Scientist: A helical leucine, followed directly by an arginine, marks the site on our target, oxidation resistance protein 1 from Nosema.

The target sequence is MLPDLKTHKIKLICAEGDYKQTILTRDIVYQIRKALDLRYKYSPVWRLMFSTYINGYSYSTMLSTFTSTVGRGPYLLIAQVLNKYYGVYFEEPLEVSLQPFGMRKKFLFKIENGNIKVTNLDPVLDQIVCSEEYLSFGYNKGGYKFLIDKSLMKIEVEEVETVEYLEIYSIEE

The starting minibinder is DDDDFNFLKNEEEFDKYFDPDDPVDRAILALYIQVHRLYERNGGSGDNPELRRLAAILRRLIEALIKRRQQ

In silico complex, binder last:
Amino acid sequence: MLPDLKTHKIKLICAEGDYKQTILTRDIVYQIRKALDLRYKYSPVWRLMFSTYINGYSYSTMLSTFTSTVGRGPYLLIAQVLNKYYGVYFEEPLEVSLQPFGMRKKFLFKIENGNIKVTNLDPVLDQIVCSEEYLSFGYNKGGYKFLIDKSLMKIEVEEVETVEYLEIYSIEE
Amino acid sequence: DDDDFNFLKNEEEFDKYFDPDDPVDRAILALYIQVHRLYERNGGSGDNPELRRLAAILRRLIEALIKRRQQ
């Protein structure tokens, strides 16, 4: 029998073969889908662009995935910290820039104890900063709301915590 | 002109009655995505005959979907 099509199962596509190691579970996918616009909410395909398990903890490798014509966003960045997940939904490809950027929809999310908390960012005022040393979201008047350093092992949202795994997906329409 | 595209701004009712298990609903969603793309490419304007035709078809399909599910 077919599984419930409201189960939020997705087809995970990786350009480099079998993908058996993901921090996504059925519940995590369901929680994230509830926060997506209708245009993307029921997409059957999330394309894995980067995984610290597959690609290593390489900031430059992560950024290089955005130069491809495959996986055009919107994007999800998801970091696992013990039993918690911190993430960002964003719509512009990442690249190193001297200036803050990003004019499209963005939101942060945290998944803990099976519940999602969404923090919407202002599309214009809350910008992306992507330097050679760190990636941050929610940059506004010199502050930020989400930062991961180039080691891909340290994240700052509420406090500094250690990232166990990080993945980036593009959501196909 | 712009009234014909208001449904793109108010997706809540479509989402409420949309059944992801129904292949007809899935086809309507595919058209919704296409109209959304064309509208964005046209600068948020309905000044395009093909776009207007597609939007009119889509609006009728969404209205029929909603009516069907309210019964």

How do they meet?

Colleague: Two binder helices and their connecting loop gather around the target's Leu38, Arg39, Lys41 and Tyr42, and also reach its Glu173. All structures and binding effects here are computed, not measured.

Scientist: The first candidate swaps Tyr32→Phe in the binder's second helix, where the tyrosine rests against target Leu38. What happens?

Colleague: It is predicted to be very damaging, with no reliable binding pose. Only a hydroxyl is removed, and the contacts don't explain why that matters.

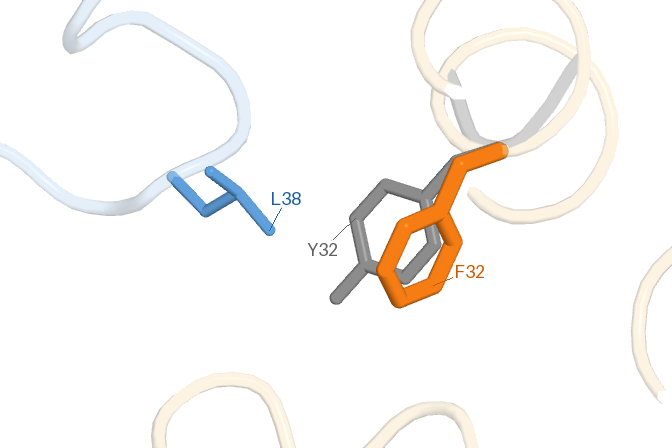
Tyr32→Phe overlaid on the earlier pose near Leu38, with old side chains gray, new ones orange and target residues blue. Each close-up shows one of several predicted models, with close polar atoms joined by dashes; the text goes by what most predictions agree on, which may be fewer bonds.

Scientist: And Glu11→Leu with Phe18→Leu? First-helix Glu11 touches target Leu38 and hydrogen-bonds to its backbone, close to the like-charged Asp37. Phe18, in the loop, meets target Tyr42.

Colleague: The pair is predicted to weaken binding sharply, leaving no dependable pose. Losing the hydrogen bond or the aromatic contact may outweigh any relief from repulsion.

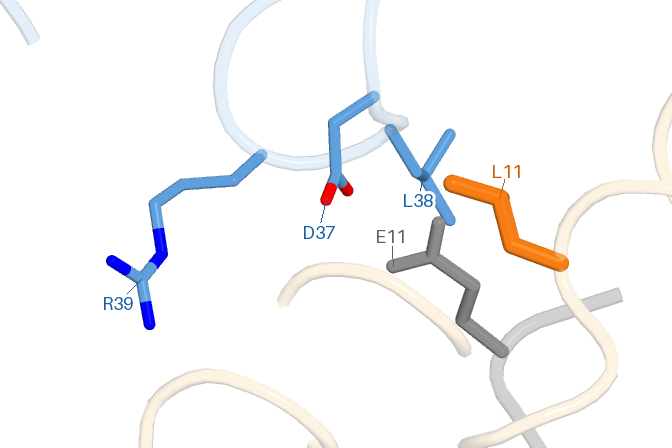
Glu11→Leu beside target Asp37, Leu38 and Arg39.

Scientist: What about Glu11→Ala, Asp15→Ile and Glu40→Leu? Besides Glu11's hold on target Leu38, Asp15 touches Leu38, hydrogen-bonds to Tyr42 and salt-bridges Lys41. Glu40 pairs with target Arg39.

Colleague: This is predicted to be severely damaging, and no convincing complex forms. Stripping three acids probably suits this positively charged patch poorly.

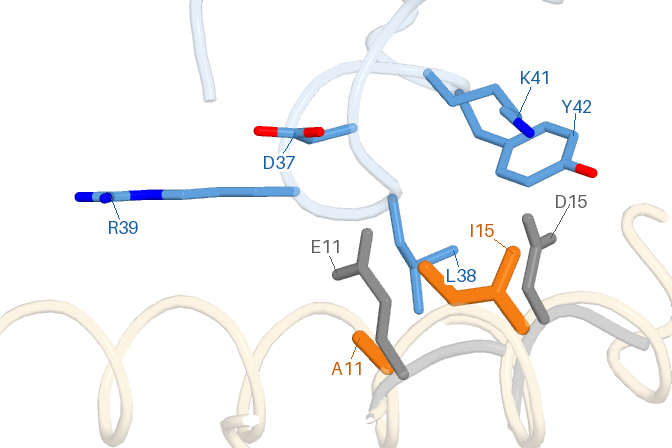
Asp15→Ile and Glu11→Ala overlaid on the earlier pose near target Leu38, Lys41 and Tyr42.

Scientist: In the second helix, Leu29 leans on target Leu38 and His36 grazes Arg39. How do Leu29→Tyr and His36→Met fare?

Colleague: They are predicted to be tolerated, with essentially no change, so the starting design remains the current lead. Tyr29 contacts target Leu38 and Tyr42 and hydrogen-bonds to the Leu38 and Arg39 backbone. Met36 and Tyr32 settle against Arg39, while Glu11 loses its hydrogen bond and its unfavorable approach to Asp37. Gains and losses may cancel.

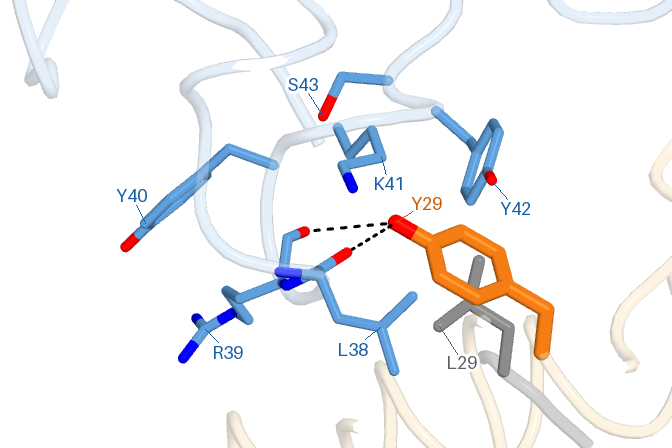
Leu29→Tyr beside target Leu38, Arg39 and Tyr42.

Scientist: Consider Arg37→Tyr with Glu40→Ala. Second-helix Arg37 salt-bridges target Glu173, though it lies near positive Arg39, Glu40's partner.

Colleague: Together they are predicted to weaken binding greatly, and the pose becomes uncertain. Removing both salt bridges is a plausible cause.

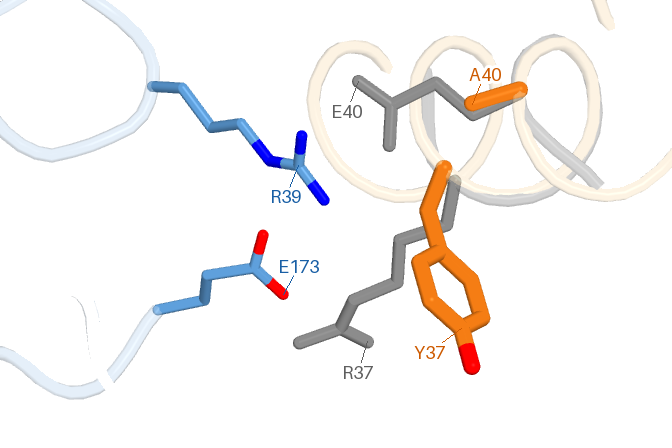
Arg37→Tyr and Glu40→Ala overlaid on the earlier pose near target Arg39 and Glu173.

Scientist: How about Phe14→Leu, Asp15→Glu and Arg37→Met? First-helix Phe14 covers target Leu38, Asp15 links Lys41 and Tyr42, and Arg37 holds Glu173.

Colleague: That combination is predicted to be highly damaging, with no trustworthy pose. A lost ring, a longer acid or a missing positive charge could each be responsible.

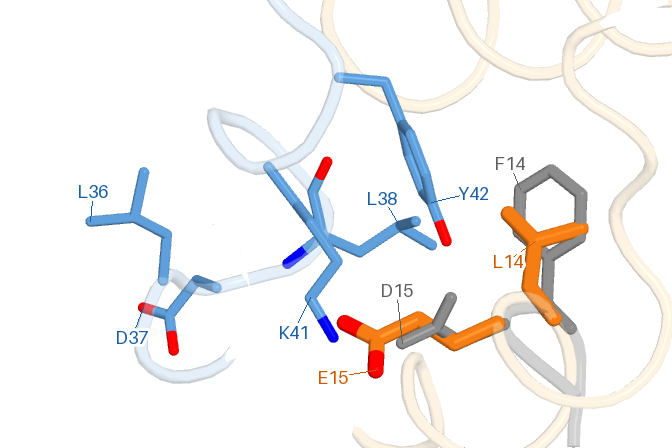
Asp15→Glu and Phe14→Leu overlaid on the earlier pose near target Leu38, Lys41 and Tyr42.

Scientist: Take the binder swaps Lys9→Phe, Arg26→Tyr and Leu29→Tyr. Lys9 has no lasting target contact, Arg26 brushes target Tyr42 from the second helix, and Leu29 meets Leu38.

Colleague: This candidate is predicted to strengthen binding and becomes the current lead. Tyr26 touches target His8 and hydrogen-bonds to Tyr42's backbone. Tyr29 again bonds to the Leu38 and Arg39 backbone and contacts Leu38 and Tyr42, while Phe9 finds no steady partner. Tyr32 gains Arg39, Glu11 loses its hydrogen bond, and both like-charge encounters disappear. Tyrosine may suit this surface by combining a packing ring with a hydrogen-bonding hydroxyl, though the swaps share the credit.

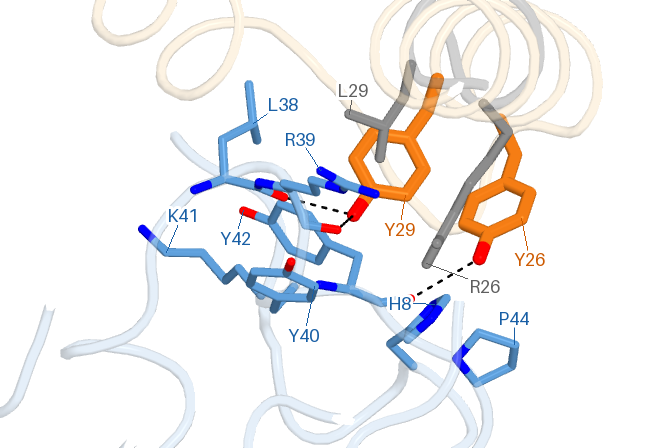
Leu29→Tyr and Arg26→Tyr beside target His8, Leu38, Arg39 and Tyr42.

Scientist: What does Tyr29→Leu do alone, given that tyrosine's packing and its bonds to the target's Leu38 and Arg39 backbone?

Colleague: The reversal is predicted to weaken binding drastically, and no reliable pose survives. Leucine cannot make those side-chain hydrogen bonds, which this lead seems to need, although the starting design docks without them.

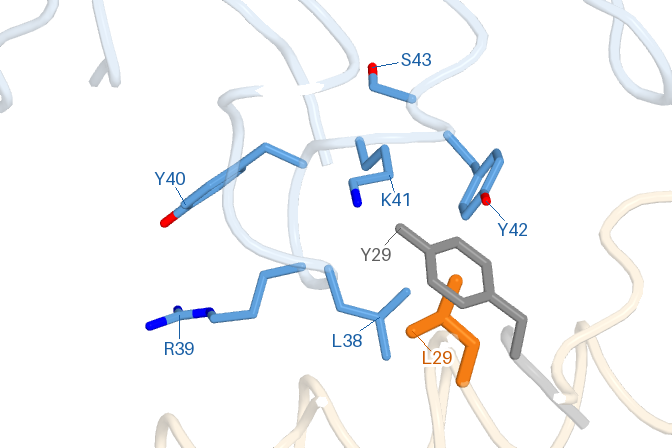
Tyr29→Leu beside target Leu38, Arg39 and Tyr42.

Scientist: And Phe14→Trp, Pro20→Asp and Arg37→Leu? Phe14 sits on target Leu38, the loop's Pro20 on His8 and Tyr42, and Arg37 pairs with Glu173.

Colleague: The trio is predicted to be very damaging, leaving the placement unresolved. Crowding at Leu38, a looser loop or the lost salt bridge might contribute.

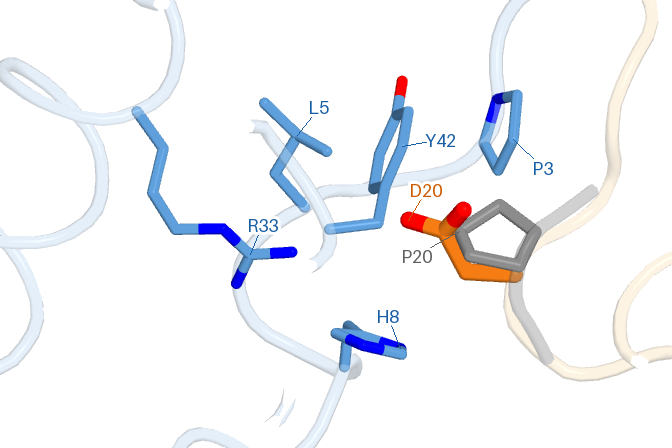
Pro20→Asp overlaid on the earlier pose near target His8 and Tyr42.

Scientist: Tyr26 touches target His8 and bonds to Tyr42's backbone. What comes of Tyr26→Gly?

Colleague: By itself it is predicted to weaken binding severely, with no credible pose. Glycine removes the side chain behind those contacts and may also destabilize the helix.

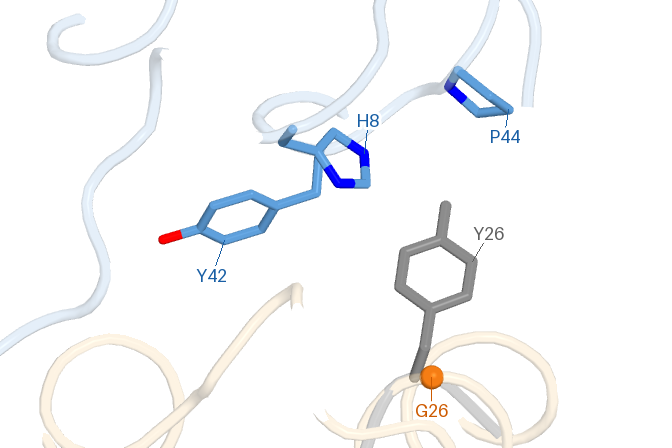
Tyr26→Gly overlaid on the earlier pose near target His8, Tyr42 and Pro44.

Scientist: Suppose we take Phe18→Leu, Tyr32→Trp and Arg37→Pro. Phe18 meets target Tyr42, Tyr32 spans Leu38 and Arg39, and Arg37 engages Glu173.

Colleague: These are predicted to be heavily damaging, and docking becomes unreliable. Proline could disrupt the helix as well as the salt bridge, but no swap is isolated.

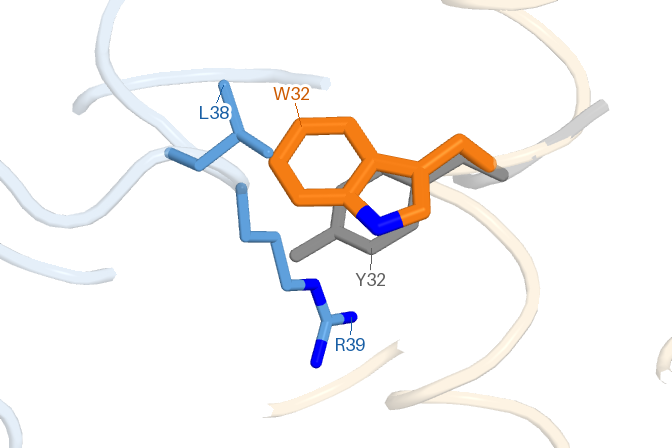
Tyr32→Trp overlaid on the earlier pose near target Leu38 and Arg39.

Scientist: What about Tyr26→Phe with Tyr32→Trp? Tyr26 contacts target His8 and Tyr42's backbone, and Tyr32 covers Leu38 and Arg39.

Colleague: The pair is predicted to weaken binding, though less drastically. The pose shifts: Trp32 keeps both partners, but Phe26 only skims Tyr42. Asp15 loses its bond to Tyr42 and His36 leaves Arg39, while Glu11 and Phe18 gain contacts with Leu38. The missing hydroxyl or the bulkier ring could drive the shift.

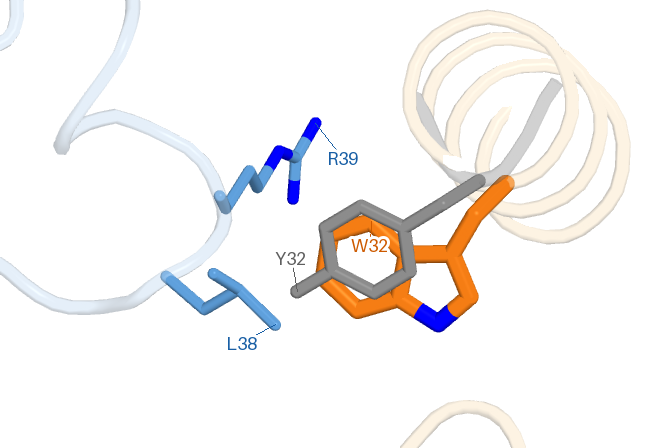
Tyr32→Trp beside target Leu38 and Arg39.

Scientist: And Tyr32→Phe with Glu40→Asp? Tyr32 lies against target Leu38 and Arg39, and Glu40 salt-bridges that arginine.

Colleague: This is predicted to be advantageous, making it the current lead. Phe32 and Asp40 keep the same partners, so contacts don't explain the gain. Since Tyr32→Phe alone is predicted to harm the starting design, its effect probably depends on context, perhaps the shorter acid or the added tyrosines.

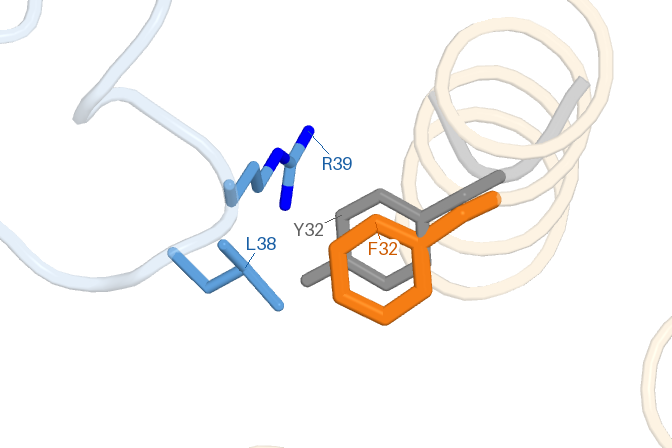
Tyr32→Phe beside target Leu38 and Arg39.

Scientist: Second-helix Ile33 touches target Arg39 and Glu173. How does Ile33→Val do?

Colleague: It is predicted to strengthen binding and carries forward as the current lead. Val33 keeps Glu173 but gives up Arg39. A smaller side chain may fit better between these charged residues.

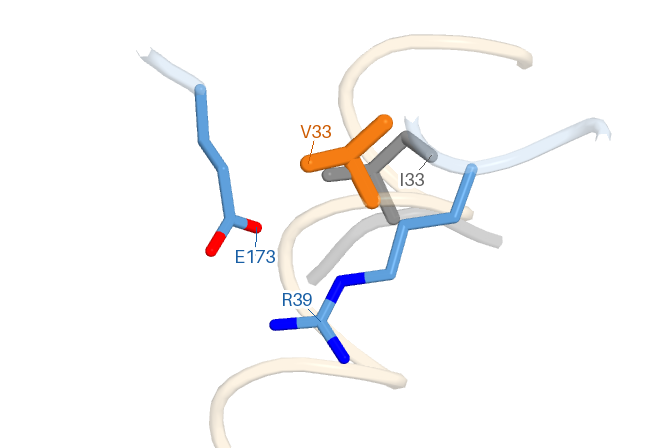
Ile33→Val beside target Arg39 and Glu173.

Scientist: What of Glu11→Ala, Phe32→Ile and Arg37→Ala? Glu11 now rests on target Leu38, Phe32 on Leu38 and Arg39, and Arg37 on Glu173.

Colleague: They are predicted to be strongly damaging. Ala11 hardly reaches Leu38, Ile32 has no steady partner, and Ala37 merely grazes Arg39. Asp15 and Pro20 also lose contacts, despite some new ones from Phe14, Pro20 and Tyr29. The smaller side chains probably leave the site underfilled.

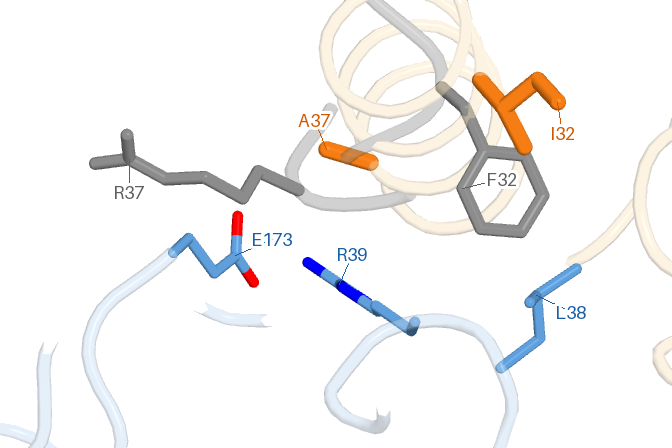
Arg37→Ala and Phe32→Ile beside target Leu38, Arg39 and Glu173.

Scientist: His36 now lies against target Arg39. What about His36→Met?

Colleague: It is predicted to weaken binding substantially. Met36 still touches Arg39, and Glu11 regains its bond to Leu38's backbone, so the contacts offer no explanation. Histidine's flat ring may suit arginine better, in which case methionine could have masked a benefit from Leu29→Tyr earlier.

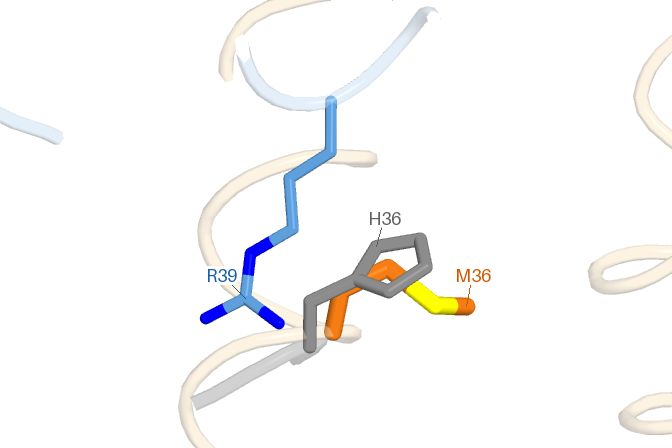
His36→Met beside target Arg39.

Scientist: Which design comes out best?

Colleague: The one carrying Lys9→Phe, Arg26→Tyr, Leu29→Tyr, Tyr32→Phe, Ile33→Val and Glu40→Asp. It is predicted to bind far more strongly than the start, with a confidently modelled interface.

Its sequence is DDDDFNFLFNEEEFDKYFDPDDPVDYAIYALFVQVHRLYDRNGGSGDNPELRRLAAILRRLIEALIKRRQQ

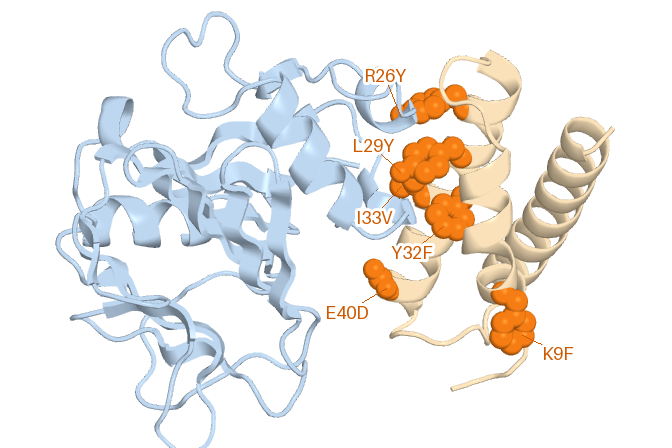
The final complex, with the target pale blue, the binder pale orange and changed side chains as orange spheres.

Scientist: So what does this target want from a binder?

Colleague: The predictions favor tyrosines at binder positions 26 and 29, bonding to the target backbone at Leu38, Arg39 and Tyr42. Around target Arg39 and Glu173, they favor histidine at 36, a small valine at 33 and, in this setting, Phe32 together with Asp40.

With evidence only from combined swaps, they also favor keeping binder Glu11 and Phe14 on target Leu38, Phe18 and Pro20 on Tyr42, Asp15 paired with Lys6 and Lys41, and Arg37 against Glu173. They argue against shrinking either tyrosine, putting methionine at 36, or trading the interface's charged side chains for hydrophobic ones.